Designing a minibinder for an Fe-S cluster protein

The target is an Fe-S cluster protein from Candidatus Magasanikbacteria bacterium.

Target sequence: MDDILYKEYILELHRNPLHKKVVPNAQMEAKEVNTSCGDEISVQIYSNTQGVIEDIGHQGQGCAISQAAVSLLTDFCLGKSVREVVNITDEEMVTMLGIHISYARKNCALLGLKALQHAITNTTI

Starting binder sequence: SPSDFEQFLELRVFFFLVKKLMKREGRNISKEEMKEFIRENVKDEEERRLFFEAVEFIFKLAGSEEISAEELDKYLNEFLREYFRLQ

Modelled complex:
Amino acid sequence: MDDILYKEYILELHRNPLHKKVVPNAQMEAKEVNTSCGDEISVQIYSNTQGVIEDIGHQGQGCAISQAAVSLLTDFCLGKSVREVVNITDEEMVTMLGIHISYARKNCALLGLKALQHAITNTTI
Amino acid sequence: SPSDFEQFLELRVFFFLVKKLMKREGRNISKEEMKEFIRENVKDEEERRLFFEAVEFIFKLAGSEEISAEELDKYLNEFLREYFRLQ
């Protein structure tokens, strides 16, 4: 598919994000701040006793890249195990956006992933 | 894996394009129209098979020959949950 369409979808996710909400009774949460640009993202997760993510959400503000990335990430993670999603790599997250991400924008793309990983590791280590 | 993330995004982007076209034309879309659109716009064979699976799933849940944009969103979300659940 065309690069222009992927960029249009990123802008759509910024306007109409996925899973941008408070998660009631979340057991796992963390907040991350990108000090270079002031973006901030928190992630909240509610999992069942089998470790399956039954609800997931994010709050915060930032550029189109950071907000679209965390929208896609949380949507992808819903219904998966906490164990699986904690192992998502930085490279996997960047490639999931489907467009070229400049070096300067990588921290924006990864902010939600870091919040998600810290939400899990802060609780389950 | 990167391939699962790529497939997930490609489904989301493809159906975003379908919804844009439906809005521009002010109409619902049929199963056959969607399959023809896949044949014209999706070159990779494995990706094409995945998108055909998504279309079959979506229309099976709709139980009709045509669907609205709202139905497309609803049933696409259900497909994504089921197809990628076992990661």
């Amino acid at each position: 598919m065309d690069d222009i369409l992927y960029k249009e979808y990123i802008l759509e996710l910024h306007r109409n994000p996925l899973h941008k909400k408070v998660v009631p009774n979340a057991q796992m949460e963390a907040k991350e701040v990108n000090t270079s640009c002031g973006d901030e993202i928190s992630v909240q997760i509610y999992s069942n006793t089998q470790g399956v993510i039954e609800d997931i959400g994010h709050q915060g503000q930032g550029c189109a890249i950071s907000q679209a990335a965390v929208s896609l990430l949380t949507d992808f993670c819903l219904g998966k195990s906490v164990r699986e999603v904690v192992n998502i790599t930085d490279e996997e997250m960047v490639t999931m956006l489907g467009i070229h991400i400049s070096y300067a924008r990588k921290n924006c793309a990864l902010l939600g992933l870091k919040a998600l990983q810290h939400a899990i590791t802060n609780t389950t280590i | 894996s990167p391939s699962d993330f790529e497939q997930f995004l490609e489904l989301r982007v493809f159906f975003f394009l379908v919804k844009k076209l439906m809005k521009r034309e002010g109409r619902n879309i049929s199963k056959e129209e969607m399959k023809e659109f896949i044949r014209e716009n999706v070159k990779d064979e494995e990706e094409r098979r995945l998108f055909f699976e998504a279309v079959e799933f979506i229309f099976k849940l709709a139980g009709s020959e045509e669907i609205s944009a709202e139905e497309l969103d609803k049933y696409l979300n259900e497909f994504l949950r089921e197809y990628f659940r076992l990661q």

None of these binders has been made or tested; all structures and binding effects are predictions.

Q: The starting binder is our parent, the best design so far. What is the net effect of giving it R12H and Q87D?

A: A predicted loss in binding. Binder R12, on helix 1, forms a salt bridge with target D75. Histidine hydrogen-bonds to target Y9 and D75 but is mostly uncharged, which may be the cost. Binder position 87 loses only a marginal contact.

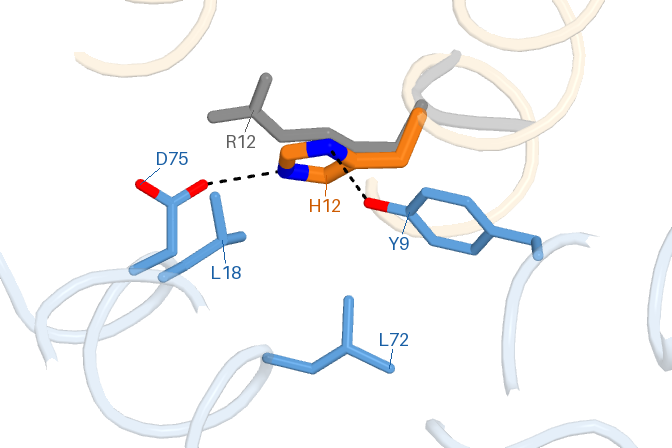
R12H near target Y9, L72 and D75, with the old side chain gray, the new one orange and target residues blue. Each close-up shows one of several predicted models, with close polar atoms joined by dashes; the text goes by what most predictions agree on, which may be fewer bonds.

Q: Can the F5W, Q87E mutant out-bind the parent?

A: No, it is predicted to tie. Binder F5 nestles against target F76, I88, E92 and M96. Tryptophan keeps only F76 and M96, so the larger ring seems to add nothing. Binder E87 makes no lasting contact.

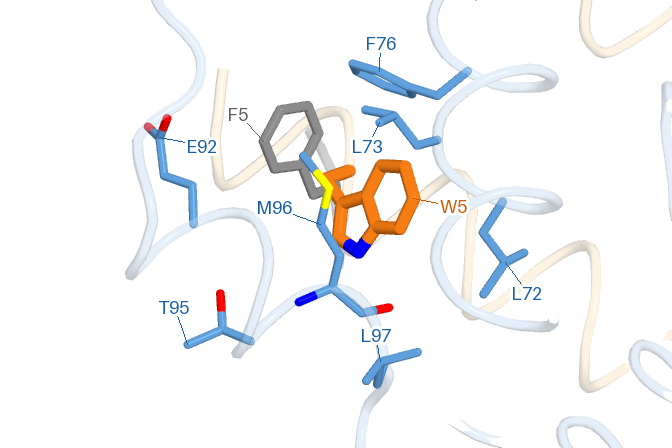
F5W beside target F76, E92 and M96.

Q: Which binds more tightly, the F8L, L9Q mutant or the parent?

A: The parent, as modelled. Binder F8 lies against target D75 and F76, whereas leucine only grazes F76. Binder Q9 hydrogen-bonds to the backbone of target L97 but loses L72, and a polar amide may suit this greasy patch poorly.

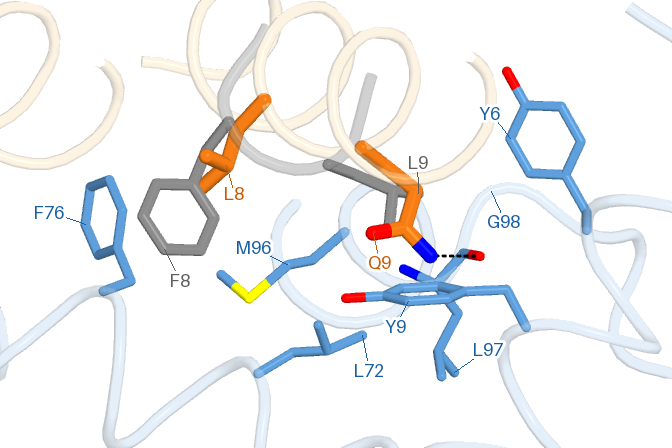
L9Q and F8L among target Y6, Y9, F76 and L97.

Q: Do R12D and L17A make the association less stable?

A: Yes, predicted stability falls sharply, and no reliable pose emerges. Aspartate would put a negative charge near target D75, while alanine would shorten the binder side chain covering target L5. Either could contribute.

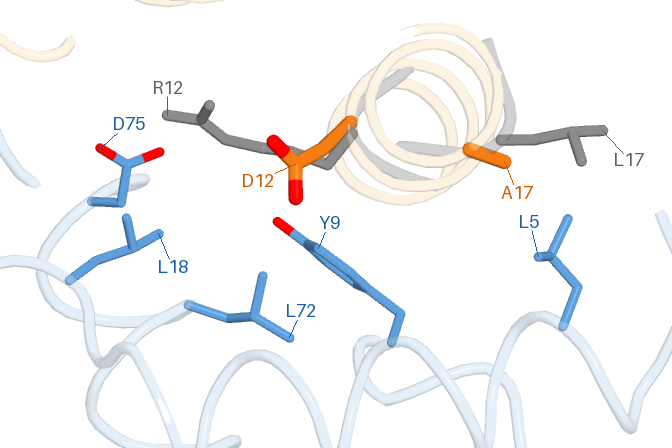
R12D and L17A laid onto the parent's pose, near target L5 and D75.

Q: What is the net effect of F8Y with V13P?

A: A large predicted loss, with no trustworthy placement of the binder. Its V13 ordinarily touches target M1, L5, Y6 and Y9. Proline lacks the backbone hydrogen a helix needs and probably distorts helix 1, so we learn little about the tyrosine.

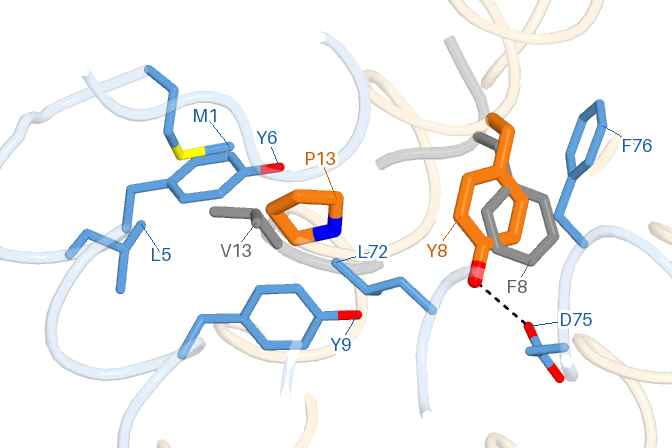
V13P and F8Y with target L5, Y6, D75 and F76.

Q: Can the D4N, R81N mutant beat the parent?

A: No, its predicted binding falls short. Binder position 4 still touches target F76. On helix 4, however, binder R81 gives target D75 a salt bridge and a backbone hydrogen bond. The short, neutral asparagine makes neither, which is the likelier cause.

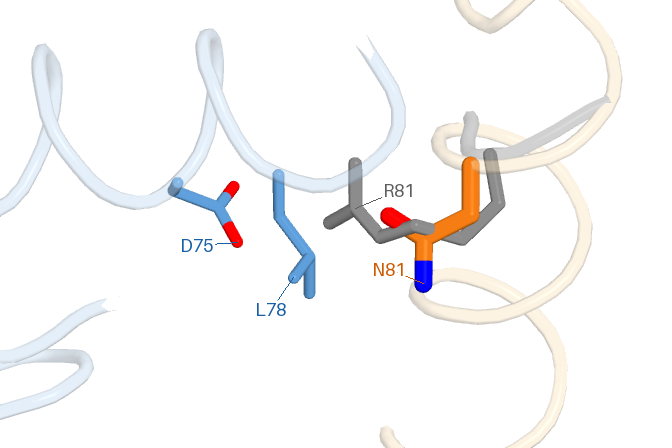
R81N beside target D75 and L78.

Q: Which holds the target better, the F8L, E47Q mutant or the parent?

A: Neither; the predictions look equivalent. Binder L8 touches target D75 but not F76, and binder Q47 loses a faint contact with target M1. Leucine seems tolerable here, which points to L9Q as the trouble in the earlier pairing.

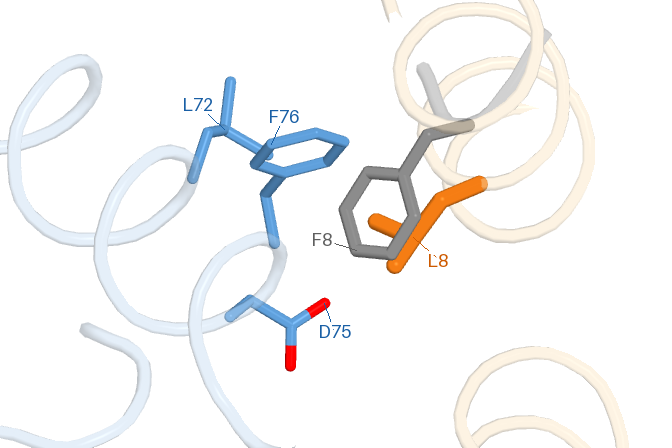
F8L beside target L72, D75 and F76.

Q: Do L80T and Q87E destabilize the complex?

A: Yes, it is computed to be less stable. Binder L80 only brushes target D75, and threonine loses that touch; position 87 still grazes target E84. Binder R81 also loses its hydrogen bond to the target backbone. Perhaps threonine unsettles helix 4, but the contacts explain little.

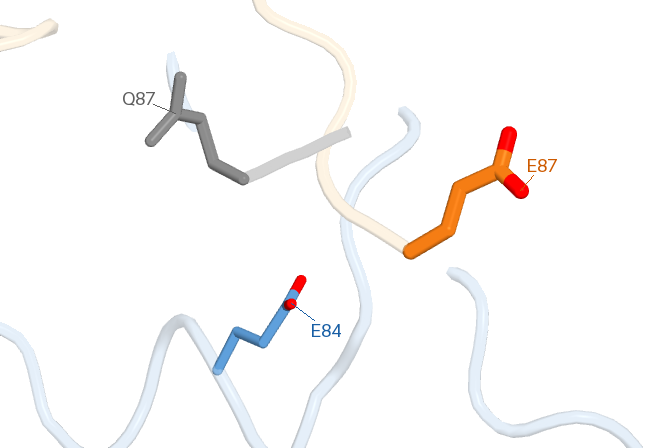
Q87E near target E84, with the old binder laid onto the new pose.

Q: What is the net effect of F8Y with K20R?

A: A predicted gain, and this mutant becomes the parent. Binder Y8 keeps the ring against target D75 and F76, reaches L72, and hydrogen-bonds to D75. Further along helix 1, R20 turns lysine's faint contact with target E8 into a salt bridge. Both give an acidic residue a partner, and either could be responsible.

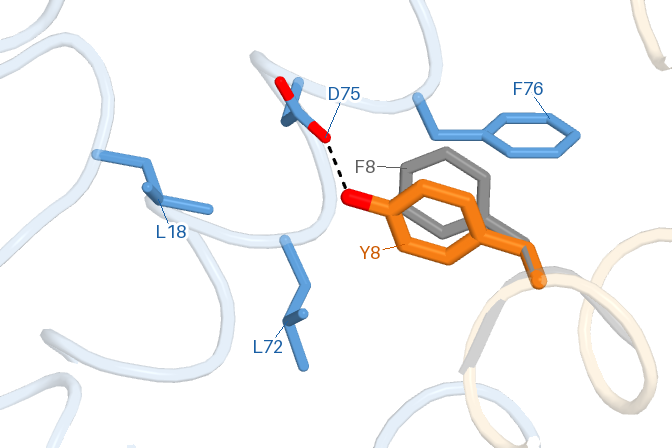
F8Y with target L72, D75 and F76.

Q: Can adding F5Y and R12F improve on this parent?

A: No, predicted binding falls far short, with no dependable pose. Phenylalanine at binder position 12 cannot form the salt bridge to target D75, and Y5 would bring a hydroxyl into a largely nonpolar site.

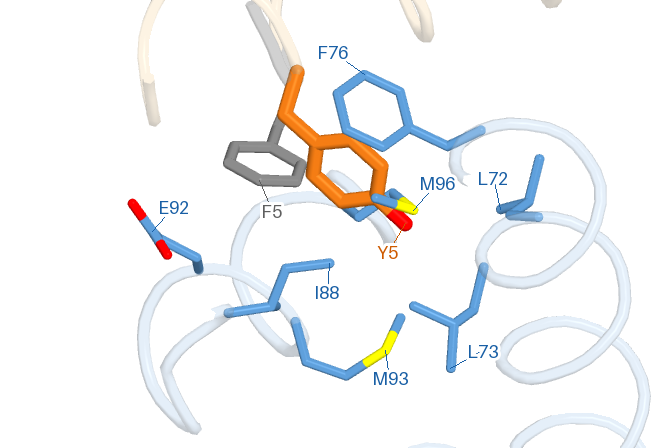
F5Y laid onto the parent's pose, among target F76, I88 and M96.

Q: Which binds more tightly, the Y8D, F84N mutant or the parent?

A: The parent, by a wide predicted margin. Binder D8 loses all of tyrosine's contacts with target L72, D75 and F76, and may be repelled by D75. Binder position 84 only skims target K80 before and after, so position 8 is the likelier explanation.

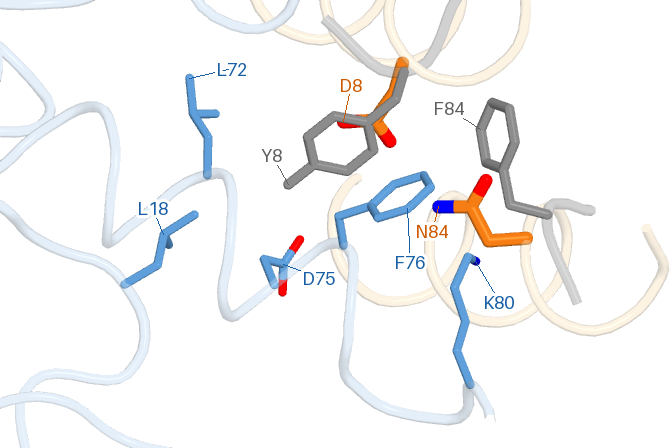
Y8D and F84N with target D75, F76 and K80.

Q: Do D4K and I38A weaken the association?

A: No, it is predicted to become more stable, and both replacements are carried forward. Binder K4 still rests on target F76 and adds a salt bridge to target E84, so the charge reversal plausibly helps. Binder position 38, on helix 2, has no steady target contact either way, though an indirect effect is possible.

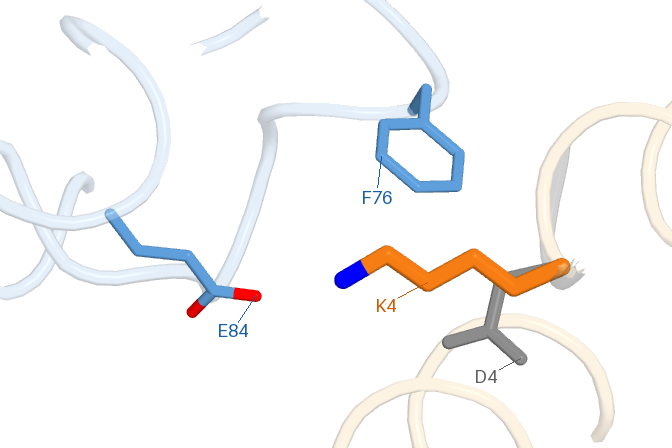
D4K with target F76 and E84.

Q: What is the net effect of R12L with R81Q?

A: A large computed loss, and the binder finds no convincing pose. Both its arginines form salt bridges with target D75, and neither replacement carries a charge. Losing both bridges is the probable cause.

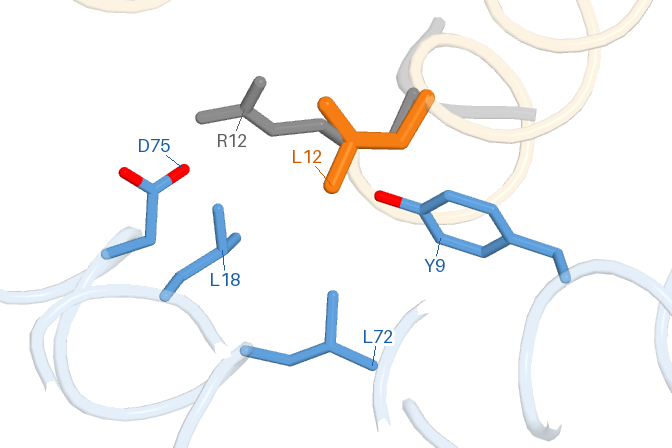
R12L near target Y9, L72 and D75.

Q: Can the L9I, F16Y mutant out-bind the parent?

A: Yes, it is predicted to, and it becomes the parent. Binder I9 keeps target Y6, Y9 and M96 while trading L97 for L72 and G98; its branched shape may fit this nonpolar patch better. Binder Y16 stays against target Y9 and E12 but loses E8.

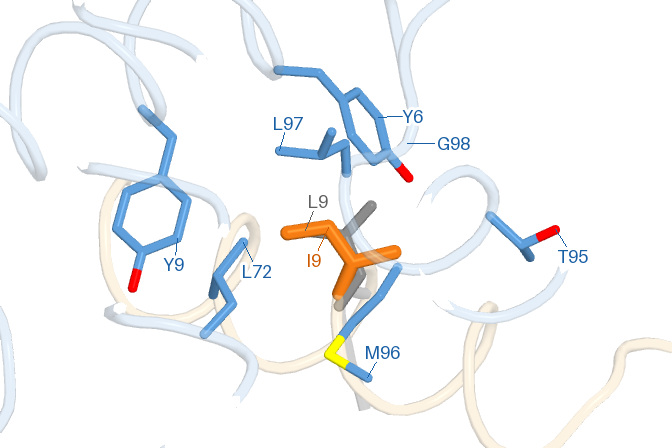
L9I among target Y6, Y9, L72, M96 and G98.

Q: Which binds more tightly, the Y16F, E45P mutant or the parent?

A: Neither, as far as the predictions tell. Binder F16 regains target E8, and binder position 45 stays clear of the target. The hydroxyl at 16 looks dispensable, suggesting that L9I supplied the preceding gain.

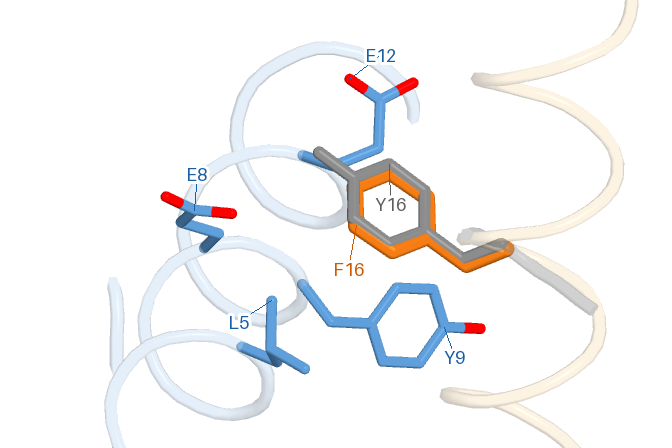
Y16F beside target E8, Y9 and E12.

Q: Do R12Q and R85A make the association less stable?

A: Yes, much less stable in the prediction, with no reliable pose. Binder R85 has no steady target contact, so suspicion falls on position 12, where glutamine lacks the charge to pair with target D75.

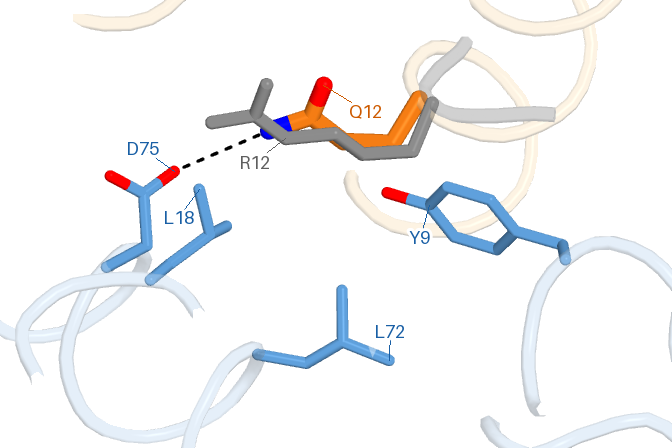
R12Q near target Y9 and D75.

The best design overall carries D4K, F8Y, L9I, F16Y, K20R and I38A, and is predicted to bind far better than the starting binder.

Final binder sequence: SPSKFEQYIELRVFFYLVKRLMKREGRNISKEEMKEFARENVKDEEERRLFFEAVEFIFKLAGSEEISAEELDKYLNEFLREYFRLQ

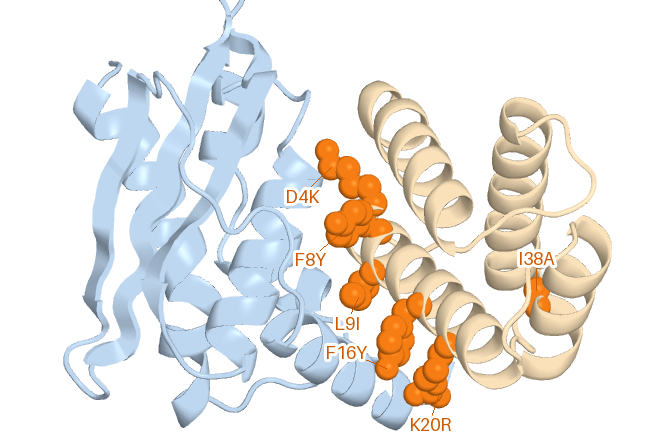
The final complex, target pale blue and binder pale orange, with side chains that differ from the start as orange spheres.

What does this target want? The predictions favor an unbroken helix 1 with nonpolar side chains at its centre: an aromatic ring at binder position 5 against target F76 and M96, isoleucine at 9 against target Y6, Y9 and L72, and valine at 13 by target M1 and L5. At binder position 16, either phenylalanine or tyrosine serves.

They also favor partners for the target's acidic residues. Target D75 takes salt bridges from binder R12 and R81 and a hydrogen bond from binder Y8. Every mutant lacking R12 fares worse, though each carries a second replacement. Binder R20 pairs with target E8. Binder K4 may help too, although its bridge to target E84 is absent from the final model.

The predictions argue against removing either arginine beside target D75, placing acids at binder positions 8 or 12, putting a polar side chain at 9, or interrupting helix 1 with proline.